Target, a DUF2917 domain-containing protein from a Verrucomicrobiaceae bacterium: MISCPPLMETSTTHPRVSLCPVNVRLASRETCSRRIGEGKDLGIRVIRGELWATAEGSTEDHVLAAGDFKQFSGPGLWVAEGIGAGAEFEIA

Starting design, a 73-residue minibinder: PSEIEELIEELEELYRRLEEKAKEMGEEMSEEDKIFIESVRSILEKYRERGESYSESFLLILIRTALKILRRQ

Computed backbone of the complex, before any changes:
Amino acid sequence: MISCPPLMETSTTHPRVSLCPVNVRLASRETCSRRIGEGKDLGIRVIRGELWATAEGSTEDHVLAAGDFKQFSGPGLWVAEGIGAGAEFEIA
Amino acid sequence: PSEIEELIEELEELYRRLEEKAKEMGEEMSEEDKIFIESVRSILEKYRERGESYSESFLLILIRTALKILRRQ
């Protein structure tokens, strides 16, 4: 589930806002992906559980646990999987 | 006969099935899944034609994601 409200949606000024970190929950072995644009970074902050994450072009994979933060640079596809009991994390 | 090449071959087969499913579903397929499928196409092209390298972990998560999409009703 990836649901960052784009800053945009409506013609009205609205507050979605500086709080548009996308919160994601993955069950055990559930995966997600997100495309990172050229010259952009994707920040991942794990709130709960454990997350196995990596990105196109990375030579490493990362096991991130509650409290961990990691940035992944584009361009390319970022991917992740919940491990153990799954994970809750924010994308910024 | 590296483990990476085996994973790439598996992903290529899954990509063919993903492409077929996307064709069958058309606009019923989510935008997220369409983006993923196009990303896989691009990754396979870069590997085969441009010699780009990908980690085993990255390929494994792609394969699992592809299988998840193929299993959707």

The site lay mostly on the target's strands, where hydrophobic Trp52, Leu77 and Val79 were bordered by polar and charged residues. The binder covered this patch with Phe36 from helix 2 and Phe58 and Ile61 from helix 3. Around them, binder Lys46, Arg64 and Lys68 formed salt bridges with target Glu56, Glu81 and Glu30, respectively. All structures and effects of binder mutations came from computational prediction, and none was confirmed by experiment.

## Mutant 1

Ser55→Asp/Leu62→Trp was predicted to impair binding severely. Binder Ser55, in a loop, had only grazed target Ser58, and Leu62 in helix 3 had grazed target Leu77 and Val79. The mutant could not be placed reliably. Tryptophan may have crowded the patch, but either mutation could have been responsible.

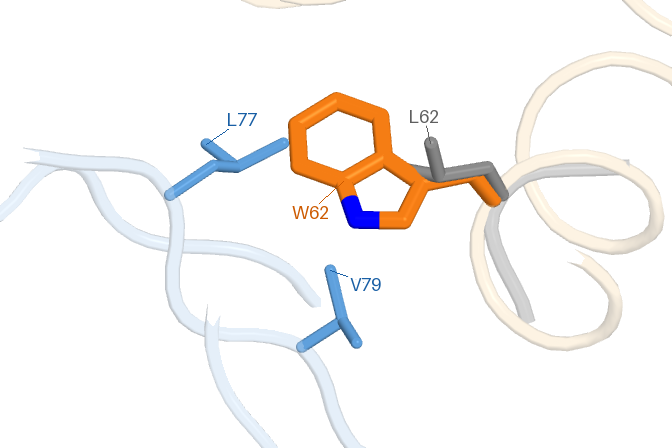
Leu62→Trp overlaid on the earlier pose, with the old side chain gray, the new one orange, and target Leu77 and Val79 blue. The close-ups each come from a single predicted structure, whose polar contacts are dashed; only those that persist from model to model count as bonds in the text.

## Mutant 2

With Glu32→Tyr/Phe58→His, the design was predicted to bind far more weakly. Binder Glu32 in helix 2 had just reached target Ser33, whereas Phe58 had rested against target Thr54, Ala55, Glu56 and Val79. No dependable complex emerged. A more polar ring at the well-packed position 58 seemed the likelier cause, though it was not tested alone.

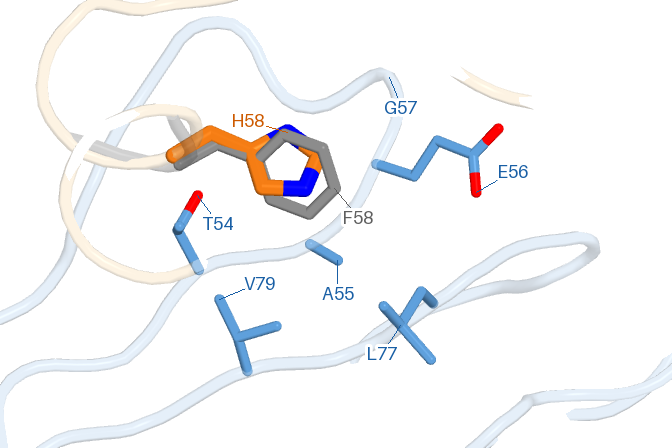
Phe58→His overlaid on the earlier pose, among target Thr54, Ala55, Glu56 and Val79.

## Mutant 3

Phe36→Arg was predicted to impair binding greatly. The binder's phenylalanine had lain against target Leu77, and the mutant had no trustworthy pose. A charged group was probably a poor partner for that nonpolar surface.

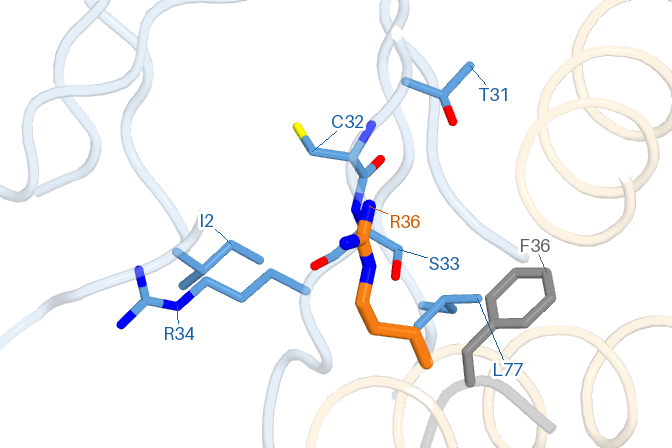
Phe36→Arg overlaid on the earlier pose, near target Ser33, Arg34 and Leu77.

## Mutant 4

The Phe58→Leu mutant was predicted to bind more weakly. Leucine only skimmed target Thr54, Ala55 and Glu56 and no longer reached Val79, while binder Tyr54 also came away from target Glu56. Hydrophobicity alone apparently could not replace the broad aromatic ring.

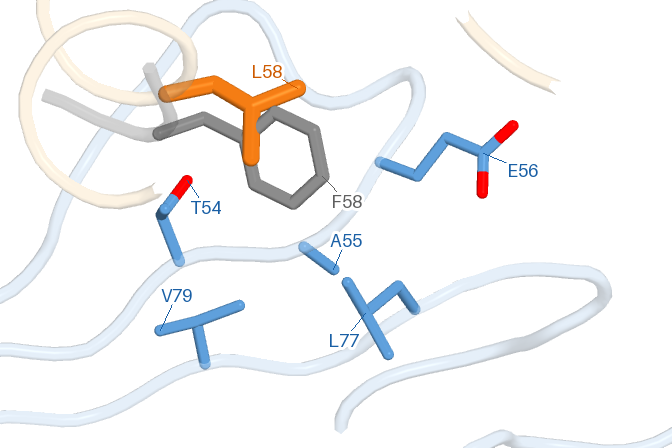
Phe58→Leu beside target Thr54, Ala55, Glu56 and Val79.

## Mutant 5

Glu28→Lys/Glu38→Asp was predicted to improve binding, and this mutant became the current lead. Binder loop position 28 had no lasting target contact before or after. In helix 2, Asp38 formed a salt bridge with target Arg35 that glutamate had not made. The shorter side chain may have positioned its charge better, although the mutations were not separated.

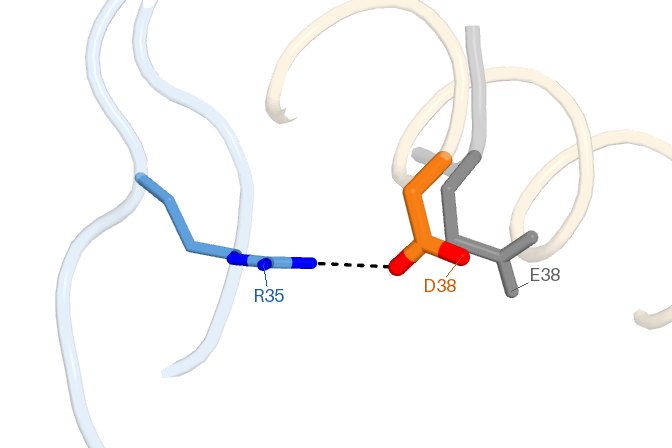
Glu38→Asp beside target Arg35.

## Mutant 6

Against the current lead, Ile43→Thr/Phe58→Leu was predicted to bind much more weakly. Binder Ile43, in helix 2, and Phe58 had both leaned on target Glu56 and Leu77, and the mutant found no reliable placement. Leu58 alone had cost less in the starting design, suggesting that the small, polar threonine added to the damage.

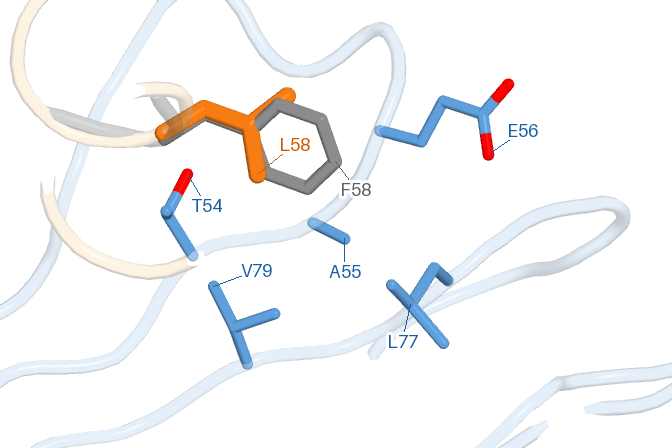
Phe58→Leu overlaid on the earlier pose, near target Thr54, Glu56, Leu77 and Val79.

## Mutant 7

Asp38→Tyr/Leu62→Tyr was predicted to impair binding sharply. It removed the charge paired with target Arg35 and again put a large ring where binder Leu62 had brushed target Leu77 and Val79. The pose was uncertain, and either lost pairing or crowding could have explained the result.

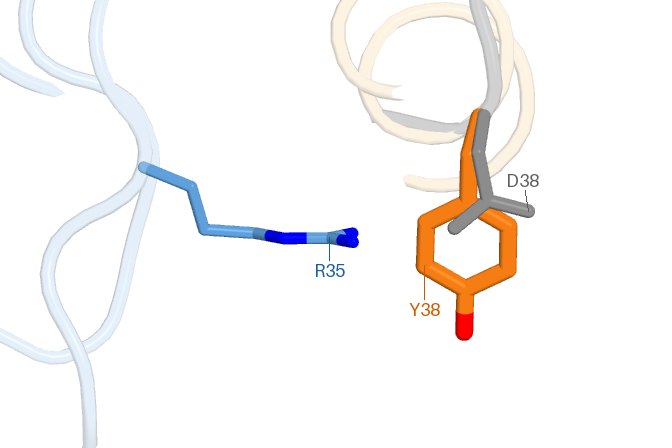
Asp38→Tyr overlaid on the earlier pose, beside target Arg35.

## Mutant 8

The charge reversal Lys46→Glu was predicted to impair binding severely. The lysine in helix 2 had paired with target Glu56, whereas glutamate held no consistent target contact. Replacing attraction with repulsion probably destabilized this edge. Elsewhere, binder Arg64 came near the like-charged target Arg29, and binder Glu52 moved away from target Glu56.

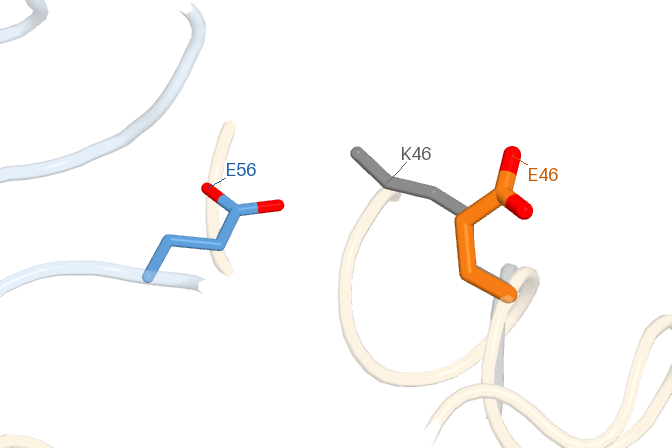
Lys46→Glu beside target Glu56.

## Mutant 9

Ser39→Asp/Lys68→Gln was predicted to bind more tightly and became the current lead. In helix 2, Asp39 kept serine's contact with target Leu77 and added packing and a salt bridge with target Arg35. In helix 3, Lys68 had hydrogen-bonded to the backbone of target Thr31; glutamine bonded to Thr31 and the backbone of target Arg29. Either gain might have outweighed binder Phe36 slipping off target Leu77.

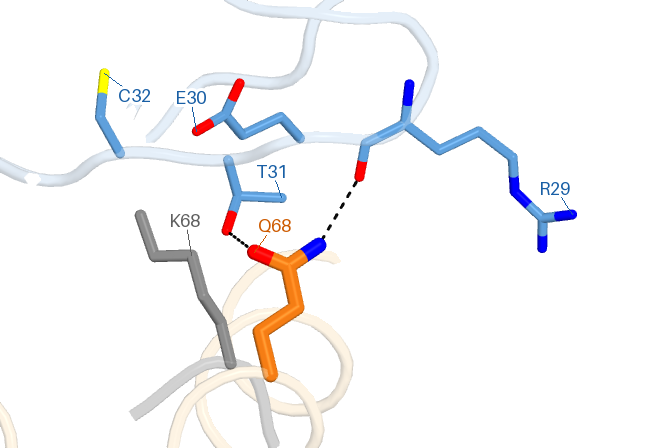
Lys68→Gln near target Arg29, Glu30 and Thr31.

## Mutant 10

Ile43→Leu/Leu60→Val left predicted binding about the same and was not kept. Binder position 43 shifted from target Leu77 to Glu56, while position 60 in helix 3 stayed against target Trp52. These conservative hydrophobic swaps appeared to be tolerated together.

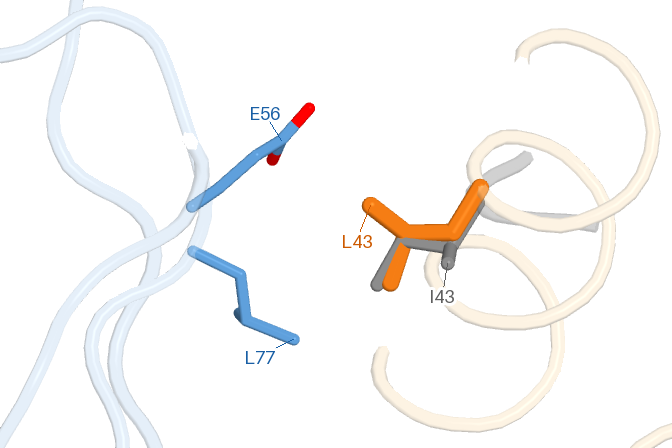
Ile43→Leu near target Glu56 and Leu77.

## Mutant 11

Arg64→Leu/Gln68→Trp was predicted to impair binding. Leucine lost arginine's salt bridge with target Glu81, and tryptophan lost glutamine's hydrogen bonds to target Arg29 and Thr31. Binder Lys46 also parted from target Glu56. New packing by binder Phe36, Ile61 and Leu62 apparently did not compensate.

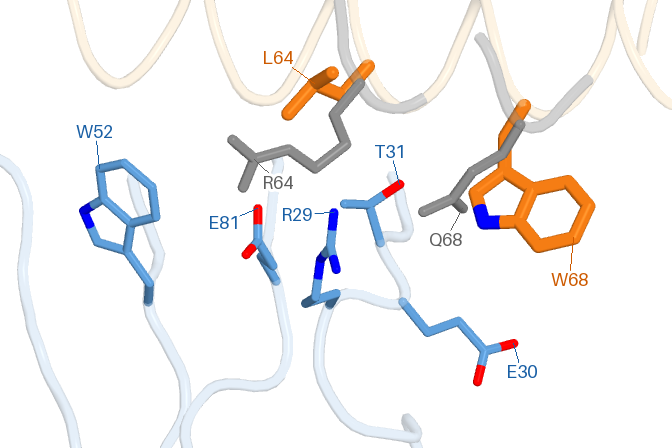
Arg64→Leu/Gln68→Trp near target Arg29, Thr31, Trp52 and Glu81.

## Mutant 12

Glu27→Pro was predicted to make little difference, so the current lead stood. Neither residue engaged the target steadily from this binder loop.

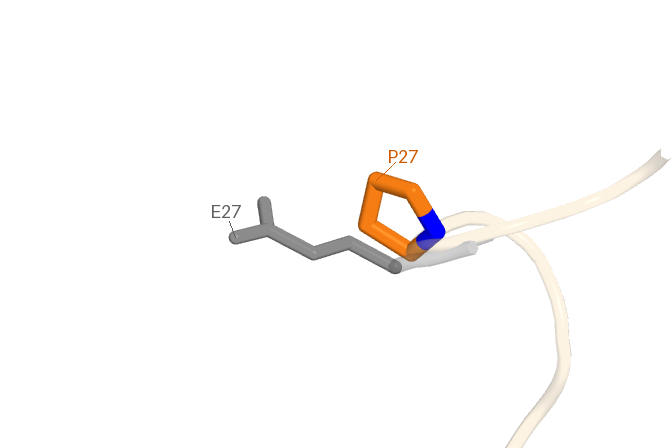
Glu27→Pro, with no target residue close enough to be drawn.

## Mutant 13

Ile61→Leu was predicted to improve binding and was carried forward. Leucine stayed against target Trp52 and Val79 but exchanged Thr31 and Ala80 for Glu81. Binder Phe36 returned to target Leu77 and binder Gln68 settled against target Thr31, though binder Asp39 lost its packing against target Arg35. Moving the side chain's branch point outward may have let the helices seat better.

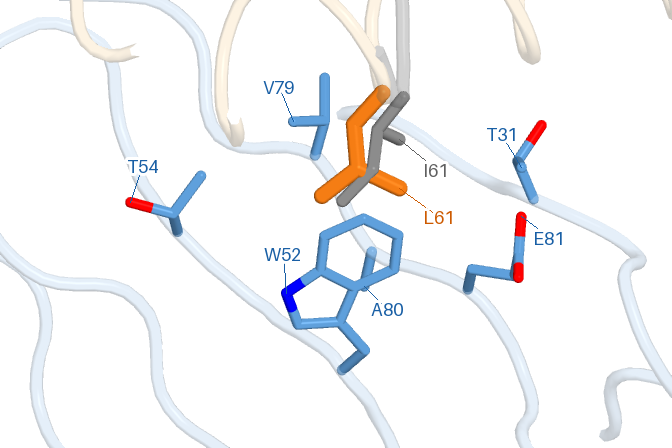
Ile61→Leu among target Thr31, Trp52, Val79, Ala80 and Glu81.

## Mutant 14

Glu32→Met/Phe58→Ala was predicted to bind far more weakly. In the current lead, binder Glu32 formed a salt bridge with target Arg34, and Phe58 spanned target Thr54, Ala55, Glu56, Leu77 and Val79. Without that charge and that ring, no credible pose remained. This fitted the other losses at position 58, though Met32 may have contributed.

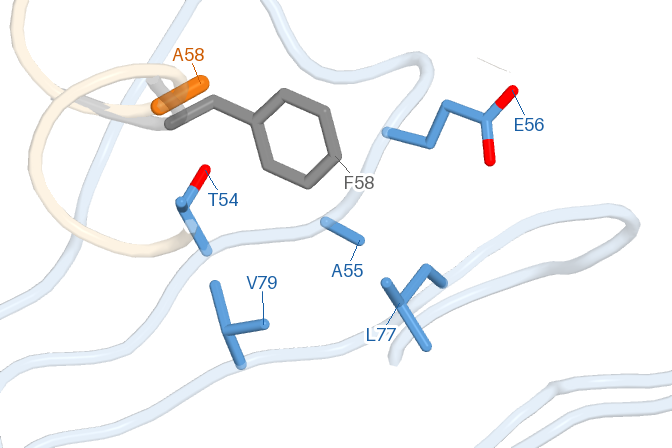
Phe58→Ala overlaid on the earlier pose, among target Thr54, Glu56, Leu77 and Val79.

## Mutant 15

Arg64→Glu/Gln68→Asn left predicted binding essentially unchanged and was not adopted. Binder position 64 gave up its salt bridge with target Glu81, now a like-charged neighbour, but gained one with target Arg29. Asn68 kept a hydrogen bond to target Thr31 and reached the backbone of Arg29, while binder Thr65 lost its bond to Thr31. The gains and losses seemed to cancel.

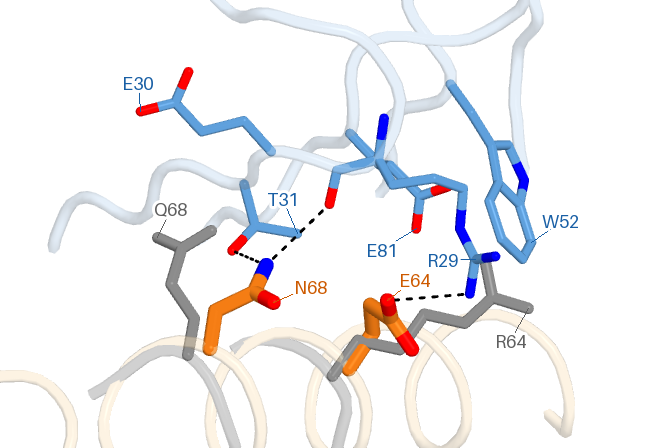
Arg64→Glu/Gln68→Asn near target Arg29, Thr31 and Glu81.

## Mutant 16

On its own, Arg64→Leu was predicted to impair binding. Arginine had rested on target Trp52 and paired with target Glu81, whereas leucine scarcely reached target Thr31 and Glu81. Binder Lys46 again lost its bridge to target Glu56. Given the tolerance of glutamate alongside Asn68, position 64 seemed to need a charged partner, though not necessarily Glu81.

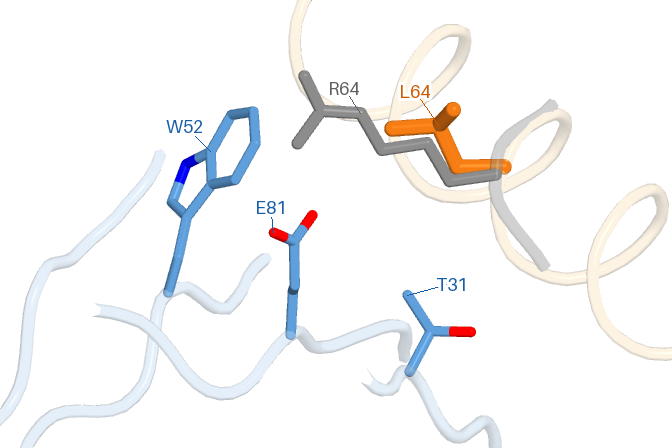
Arg64→Leu near target Thr31, Trp52 and Glu81.

## Mutant 17

Ser55→Arg/Arg64→Lys was predicted to bind about as tightly as the current lead and was not kept. Lys64 preserved the salt bridge with target Glu81. Where serine had hardly met the target, Arg55 hydrogen-bonded to target Thr54 and the backbones of Ser58 and Glu60, and paired with target Asp61. Binder Ser57 and Leu61 lost some packing, but the contacts did not clearly explain the lack of gain.

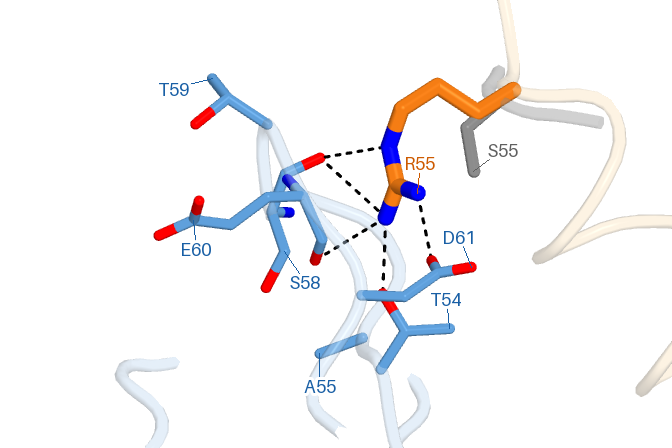
Ser55→Arg near target Thr54, Ser58, Thr59, Glu60 and Asp61.

## Final design and site preferences

The best design was mutant 13, carrying Glu28→Lys/Glu38→Asp/Ser39→Asp/Ile61→Leu/Lys68→Gln. It was predicted to bind far more tightly than the starting design, with a confidently modelled interface.

Final sequence: PSEIEELIEELEELYRRLEEKAKEMGEKMSEEDKIFIDDVRSILEKYRERGESYSESFLLLLIRTALQILRRQ

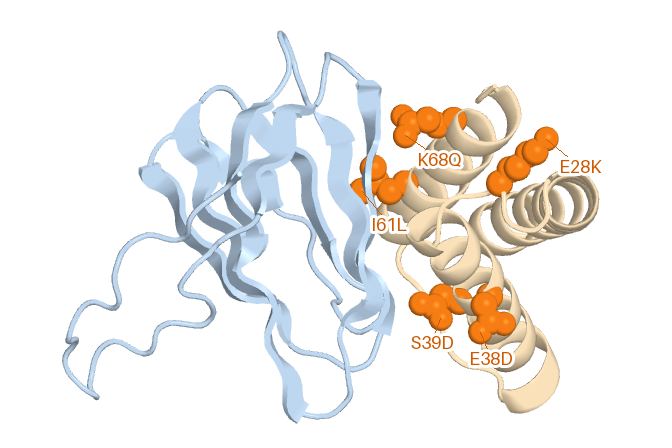
The final complex, with the target pale blue, the binder pale orange and side chains that differ from the start as orange spheres.

The predictions favored a closely fitted hydrophobic centre over target Trp52, Leu77 and Val79: phenylalanine at binder positions 36 and 58, leucine at 61 and an aliphatic residue at 43. Of the retained mutations, only Ile61→Leu was tested alone.

Around that centre, they favored complementary charges, with binder Asp38 and Asp39 facing target Arg35, binder Glu32 facing target Arg34, and binder Lys46 facing target Glu56. A charged side chain suited binder position 64, and a hydrogen-bonding amide suited position 68, beside target Thr31.

The changes to avoid in the binder, according to the predictions, were a smaller or more polar residue at 58, arginine at 36, an acid at 46 and leucine at 64. Large aromatics at 62 were also suspect, though they were tried only alongside other mutations.